Student: The target is a BPL/LPL catalytic domain-containing protein from Viridiplantae: MTGGLQNGARPVMRMLRLKGFPIFQQLLLEERLLRTSNDNWCVINDGTSPPAIVMGISGKPEKLLDVEKVVKDDLCVIKRFSGGGTVVVDEDTLFVSLICSRSAVPDLQLYPRHIMNWTELLYVPVFEKVHGFKLREHDYVFNDRKFGGNAQSITKNRWLHHTSFLWDYRDSRMAYLKVPERAPAYRQARDHSDFICRLQDFFPSREYFVDTIAEGLEHHFILGEENLNDVVDEFAERSHISSTNVLSRDDLAASLKHLS

The starting nanobody, numbered sequentially, is: QVQLVESGGGLVQAGGSLRLSCAASGFTSSGYAMAWFRRAPGKEREFVAYIGLTGRLKEYTDSVKGRFTISRDHAKNTVSLQMNSLRPEDTAVYYCAKIGFSGGGVKVYWGQGTRVTVSA

A model of the two together, with the target as the first chain:
């Protein structure tokens, strides 16, 4: 195509660089791109507003959340189309979503473990200045402290891997989450302040971090940055079955029913 | 309307230097990979240099490594090619290219070219 641009042409990747974009709209866009596009995408969202809880598709609010506190504070709860754990997201959460065709990474088997392992390789140069970067189970850690959580959605010919990175977090918002029954083994019953860490302690700015991710991606892809409005217009008429939804107050109230 | 406009070509003696510039306009996004290609008389168009979206990843064809330097200025939406230690075999029309995407494929937008002549 570009005729001898380099040793073997890297596949192209379309990149969206968003800031403060509502997480529900981000998840709707991700699902649409996964199901209706044939292109490789990276969607970066530098913070989200308003704050929300995002649960994997099979998550149960009564097991994962302080539901009374959530209802009292009127916090939005979203079930996403992918599996995985539960997070509280806000203006200090950074999102990176990779949405790719099977051929985007040659010889990659489309199983969660294989995709996770490849993304560890992708992120090595991004985190090279910080000691102890590695993938532990579904999490990116420095040593034994989590700063990023991952989930995937995989179809026959396409895969999605999306990450919520903790730039910063607020203890008051972590209080909405219970320690899950199936916590990662490396957590070792630690409370969240000993289990997680903040990227702001290791990087000079959010802009630097996002730029470094783009540089890491360039080792694997030819990147082009797209405007959100153009992408929305391109995909506006494409329909798909959506699994992403907001839990209603009735749904949350139902989980409180056994407490009265 | 989208346009790529090259400038800076001309006549130079072997061992000399030239700086080519390419201005991009009419694109809805300024964040694309860009490249230089050249077409020598009687030859096929060939790749010269590539610069990625971030400006950090740069690639060169073997015959120009160490002599040519690609750079970009996102604020001005320009890409430049500094050509040092020029040789007669560098004589060509130089084309700026912007590497974009269309329906899952690579699309290349071309300028009209700027002529470089290197005399012995």
């Amino acid at each position: 195509m570009t005729g001898g641009l380099q040793n073997g042409a890297r596949p192209v990747m379309r990149m969206l660089r968003l800031k403060g974009f509502p997480i529900f709209q981000q998840l709707l866009l991700e699902e649409r791109l996964l199901r209706t596009s044939n292109d490789n995408w990276c969607v970066i969202n530098d913070g989200t507003s308003p704050p929300a809880i995002v649960m994997g598709i099979s998550g149960k609010p009564e097991k994962l959340l302080d539901v009374e506190k959530v209802v009292k504070d009127d916090l939005c709860v979203i079930k996403r189309f992918s599996g995985g754990g539960t997070v509280v997201v806000d203006e200090d959460t950074l999102f990176v979503s990779l949405i790719c065709s099977r051929s985007a990474v040659p010889d990659l088997q489309l199983y969660p473990r294989h995709i996770m392992n490849w993304t560890e390789l992708l992120y090595v140069p991004v985190f090279e200045k910080v000691h102890g970067f590695k993938l532990r189970e579904h999490d990116y850690v420095f040593n034994d402290r989590k700063f990023g959580g991952n989930a995937q959605s995989i179809t026959k010919n396409r895969w999605l891997h999306h990450t919520s990175f903790l730039w910063d977090y607020r203890d008051s918002r972590m209080a909405y989450l219970k320690v899950p029954e199936r916590a990662p083994a490396y957590r070792q019953a630690r409370d969240h302040s000993d289990f997680i860490c903040r990227l702001q302690d290791f990087f000079p700015s959010r802009e630097y971090f996002v730029d470094t991710i783009a540089e890491g991606l360039e080792h694997h892809f030819i990147l082009g940055e797209e405007n959100l409005n153009d992408v929305v217009d391109e995909f506006a008429e494409r329909s798909h079955i959506s699994s992403t939804n907001v839990l209603s107050r009735d749904d949350l109230a139902a989980s409180l029913k056994h407490l009265s | 309307q989208v346009q790529l406009v090259e400038s800076g070509g001309g006549l130079v003696q072997a061992g000399g230097s030239l700086r080519l510039s390419c201005a991009a306009s009419g694109f809805t996004s300024s964040g694309y990979a860009m490249a230089w290609f050249r077409r020598a008389p009687g030859k096929e168009r060939e790749f010269v240099a590539y610069i990625g979206l971030t400006g950090r990843l740069k690639e060169y064809t073997d015959s120009v490594k160490g002599r040519f330097t690609i750079s970009r200025d996102h604020a001005k939406n320009t890409v430049s090619l500094q050509m040092n230690s020029l040789r007669p075999e560098d004589t060509a029309v130089y084309y700026c290219a912007k590497i974009g995407f269309s329906g899952g494929g690579v699309k290349v937008y071309w300028g009209q070219g700027t002529r470089v002549t290197v005399s012995a």

Tutor: Every structure and binding effect here is a computed prediction, not a measurement.

Student: Evaluate the first round, T54→K with E59→A: better binder, worse, or equivalent?

Tutor: Far worse, as predicted. In CDR2, T54 hydrogen-bonds to target E218, and E59 forms a salt bridge with target R10. Losing these may matter, but the variant cannot be placed reliably, and neither mutation can be blamed alone.

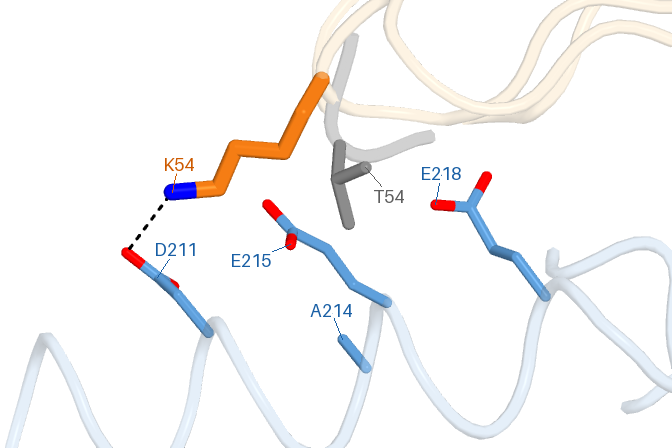
T54→K near target E215 and E218, with the old side chain gray, the new orange and target residues blue. The close-ups each come from a single predicted structure, whose polar contacts are dashed; the discussion ignores those that don't recur across predictions.

Student: How would binding shift with I99→V?

Tutor: It is predicted to stay about level. This CDR3 residue trades target T2 and L5 for V12, while binder F47 and Y50 lose target L5. The changes may offset each other, and I99 stays.

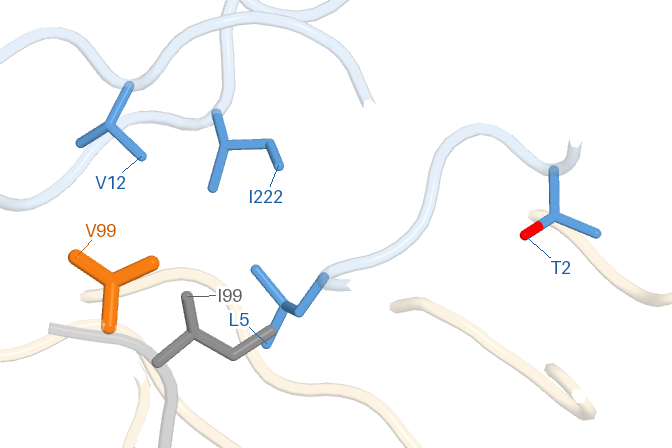
I99→V among target T2, L5 and V12.

Student: With Y32→G, is binding tightened or loosened?

Tutor: Greatly tightened in the model, making this the best design so far. Both residues only graze the target strand around L223 to E225. With glycine, however, CDR1 neighbours gain contacts: S29 hydrogen-bonds to the side chain of target E225, and T28 rests against target N227. Glycine may let the loop settle better.

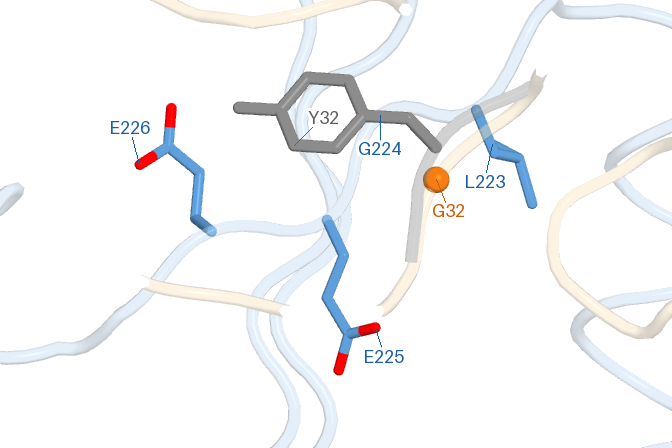
Y32→G beside target L223, G224 and E225.

Student: Pick the word for binding after adding L53→T: stronger or weaker?

Tutor: Stronger, by prediction, so it is kept. Leucine lies against target M15, L223 and E225. Threonine gives up M15, retains the backbone hydrogen bond to target E218 and adds a bond to E225, although binder S29 and G31 lose theirs to that residue. A small hydroxyl-bearing side chain seems to suit these acidic surroundings.

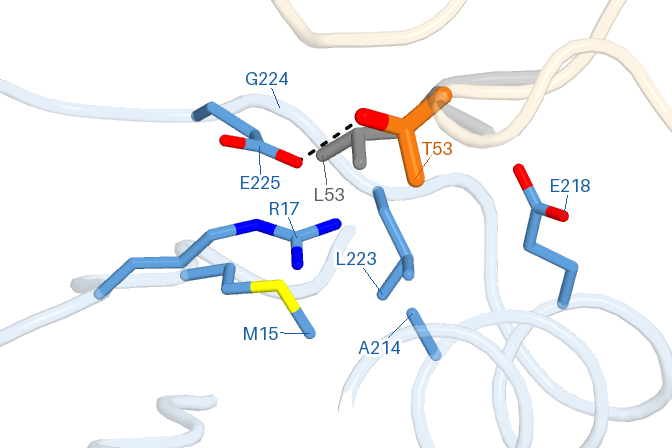
L53→T among target M15, E218, L223 and E225.

Student: Rate Y50→K with R56→P as positive, negative, or null for affinity.

Tutor: Strongly negative in the prediction. Y50 sits against target L5, Q6 and I222, and R56 pairs with target E215. The mutations remove an aromatic surface and a salt bridge, and proline may strain CDR2. No dependable complex emerges to show which matters.

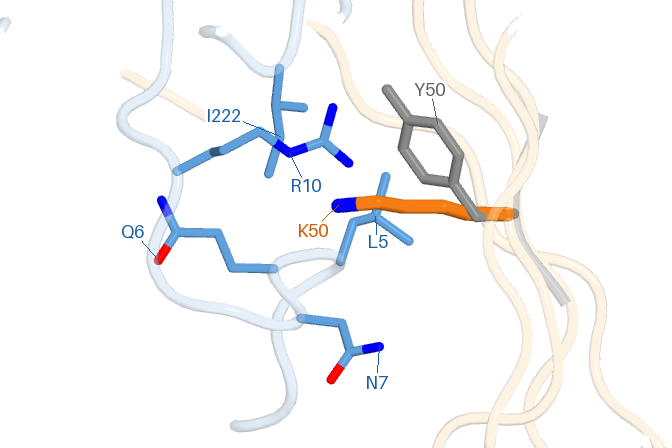
Y50→K near target L5, Q6 and I222.

Student: Evaluate G32→S: better binder, worse, or equivalent?

Tutor: A worse binder, as modelled. Serine touches target G224 and hydrogen-bonds to the backbone of E225, but binder T53 loses its hold on E225. The new bond may come at a neighbour's expense.

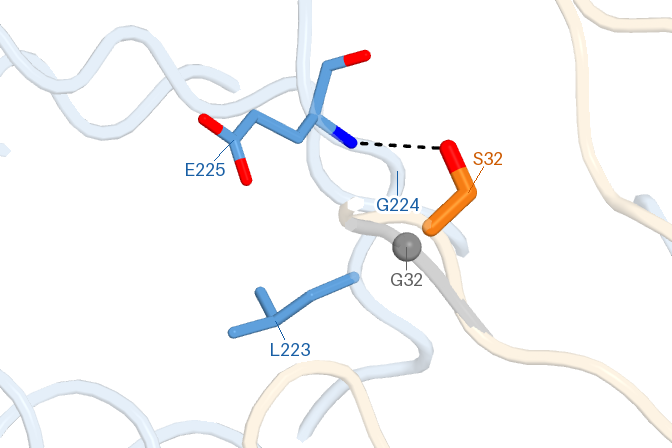
G32→S beside target G224 and E225.

Student: How would binding shift with A33→M and F101→R?

Tutor: It is expected to weaken sharply. A33 makes a backbone-to-backbone hydrogen bond with target L223, while F101 lies against target V12, R14, G224 and E226. Methionine might crowd the strand, or arginine repel R14, but without a credible bound arrangement these remain guesses.

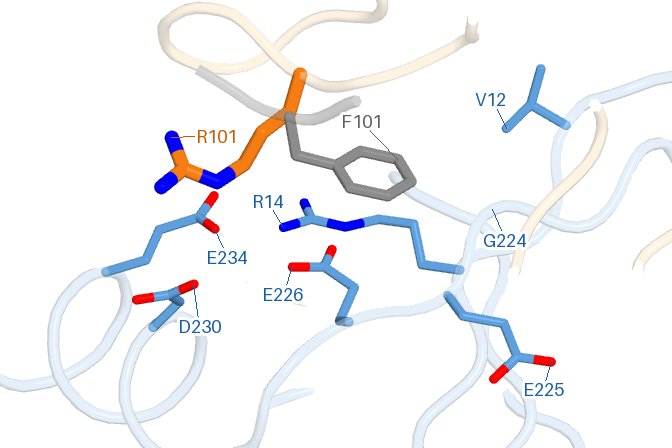
F101→R, laid onto the earlier design's pose, near target V12, R14 and E226.

Student: With R56→K, is binding tightened or loosened?

Tutor: Neither, the prediction suggests. Lysine preserves both the packing and the salt bridge with target E215, so either positive side chain seems to serve. R56 stays.

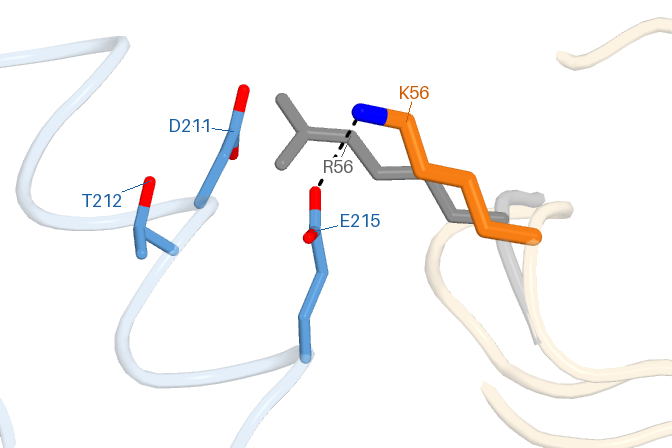
R56→K near target D211 and E215.

Student: Pick the word for binding with L57→Q: stronger or weaker?

Tutor: Weaker, as computed. Leucine leans on target E218, whereas glutamine hydrogen-bonds to target H219 and the backbone of E215. Meanwhile binder T53 loses its packing against target L223 and E225, which may outweigh the added bonds.

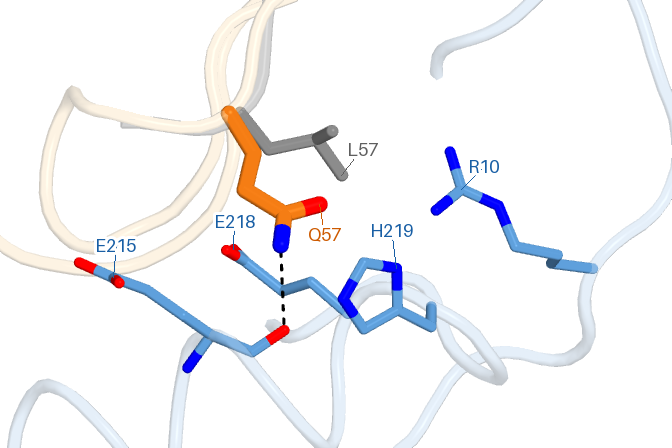
L57→Q near target E215, E218 and H219.

Student: Rate A33→S for affinity: positive, negative, or null?

Tutor: Negative, by prediction. Serine keeps the backbone pairing with target L223 and adds a side-chain bond to that backbone. Yet binder T53 loses packing against L223 and E225, and binder F47 against target L5. The hydroxyl perhaps disturbs a close fit.

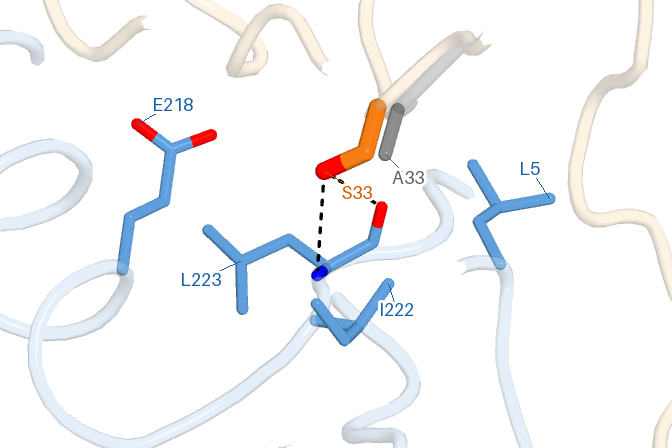
A33→S beside target I222 and L223.

Student: Evaluate S30→K with L57→R: better binder, worse, or equivalent?

Tutor: A better binder in the model, and both mutations join the best design so far. Position 30 has no lasting target contact before or after. R57 keeps leucine's contact with target E218 and reaches H219 with packing and a hydrogen bond, despite the positive target R10 nearby. Binder T54 also gains a bond to target E215. The new contacts centre on CDR2, but this round cannot separate the two mutations.

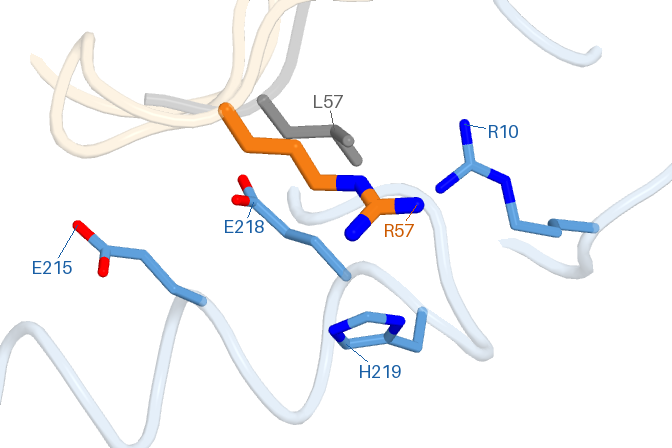
L57→R among target R10, E218 and H219.

Student: How would binding shift with R56→Y?

Tutor: It is predicted to weaken. Tyrosine still touches target E215 but cannot form the salt bridge, and binder T54 loses its bond to E215. Since lysine is tolerated here, positive charge appears to be what counts.

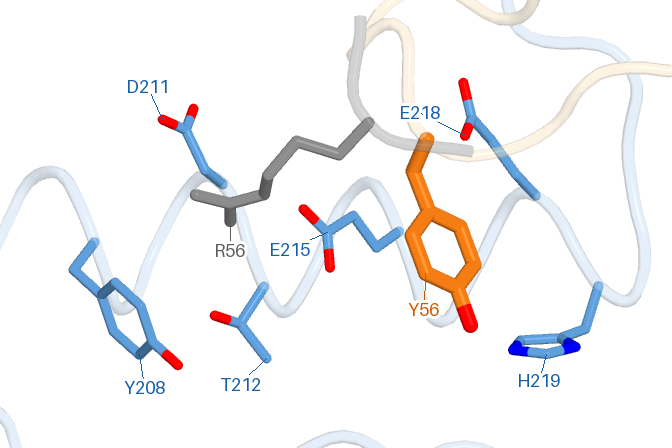
R56→Y near target D211, T212 and E215.

Student: With F101→I, is binding tightened or loosened?

Tutor: Loosened, going by the model. Isoleucine retains target R14 and E226 but no longer reaches G224. The broad, flat ring probably covers this strand surface better than a shorter, branched side chain.

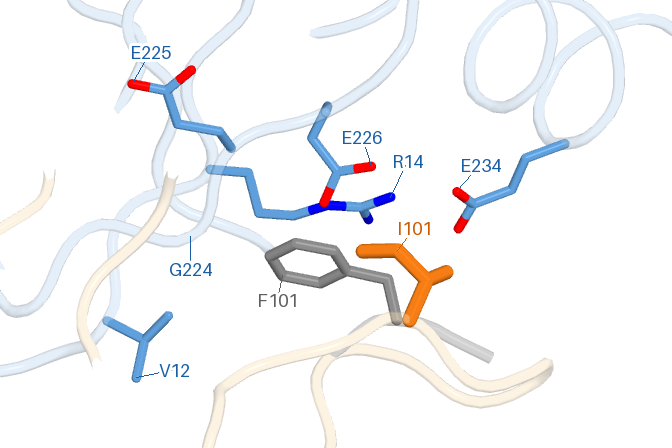
F101→I near target R14, G224 and E226.

Student: Pick the word for binding with G32→A: stronger or weaker?

Tutor: Much weaker, as predicted. Alanine, like glycine, only brushes the target strand. Binder T53 loses its hydrogen bond to target E225, as it does with S32, though contacts alone hardly explain so large a drop. Glycine beats tyrosine, serine and alanine, suggesting that the loop benefits from its backbone freedom.

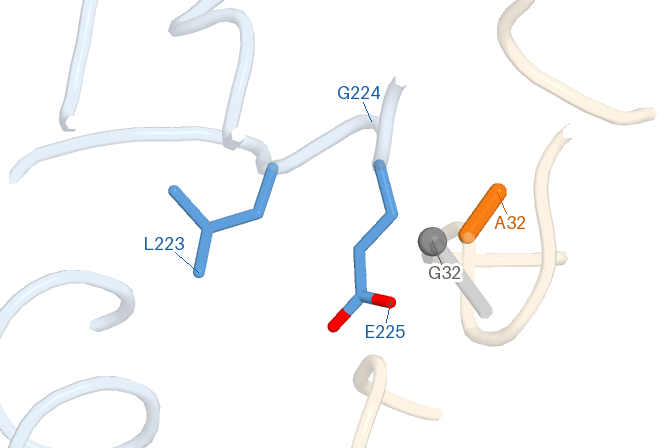
G32→A beside target L223, G224 and E225.

Student: Rate S29→R with E59→P for affinity: positive, negative, or null?

Tutor: Heavily negative, as computed. S29 nestles against target E225 and E226, where arginine may not fit, and proline removes the salt bridge to target R10. The variant's placement is too uncertain to interpret. Both rounds that replace E59 fare badly, but neither isolates it.

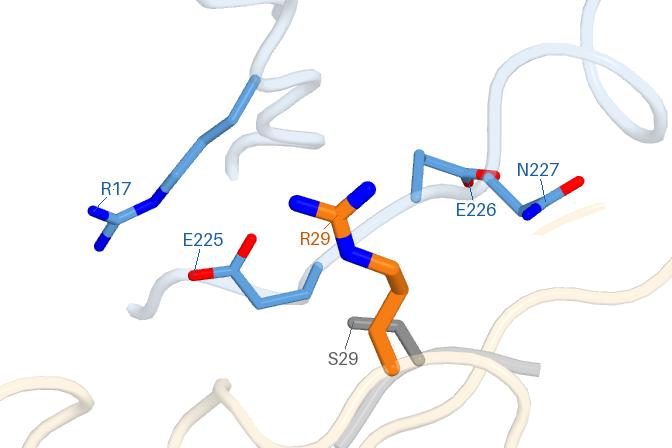
S29→R near target E225, E226 and N227.

Student: Evaluate T53→W: better binder, worse, or equivalent?

Tutor: Far worse, by prediction. Tryptophan keeps the backbone bond to target E218 and spreads over target M15, R17, A214, L223 and E225, but loses threonine's hydrogen bond to E225. As with leucine, bulk seems a poor substitute for a small polar side chain.

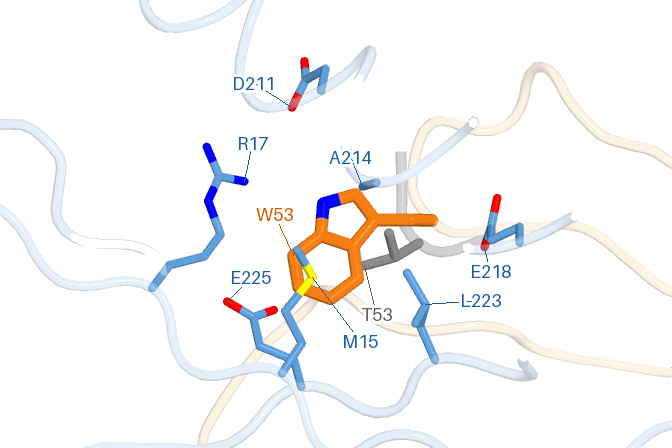
T53→W among target M15, R17, L223 and E225.

Student: Which design is best overall?

Tutor: The one carrying S30→K, Y32→G, L53→T and L57→R, predicted to bind far better than the start, with a confidently modelled interface: QVQLVESGGGLVQAGGSLRLSCAASGFTSKGGAMAWFRRAPGKEREFVAYIGTTGRRKEYTDSVKGRFTISRDHAKNTVSLQMNSLRPEDTAVYYCAKIGFSGGGVKVYWGQGTRVTVSA

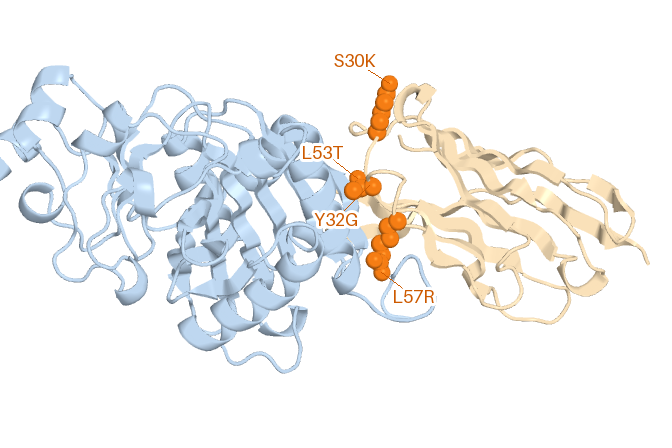
The final complex, with the target pale blue, the binder pale orange and side chains that differ from the start as orange spheres.

Student: What does this target want from a binder?

Tutor: Along the target strand from L223 to E226, the predictions favor glycine at binder position 32, alanine at 33 with its backbone pairing, threonine at 53 and phenylalanine at 101. Against the target helix bearing E215, E218 and H219, they favor a positive charge at binder 56 and arginine at 57, the latter seen only together with K30.

The best model also retains binder T54 on that helix, E59 paired with target R10, and F47, Y50 and I99 around target L5, though their individual importance is less clear. The predictions argue against a side chain at 32, bulk at 53 and losing the charge at 56. They also disfavor hydrogen bonds gained while neighbouring contacts are lost, as with serine at 33 or glutamine at 57.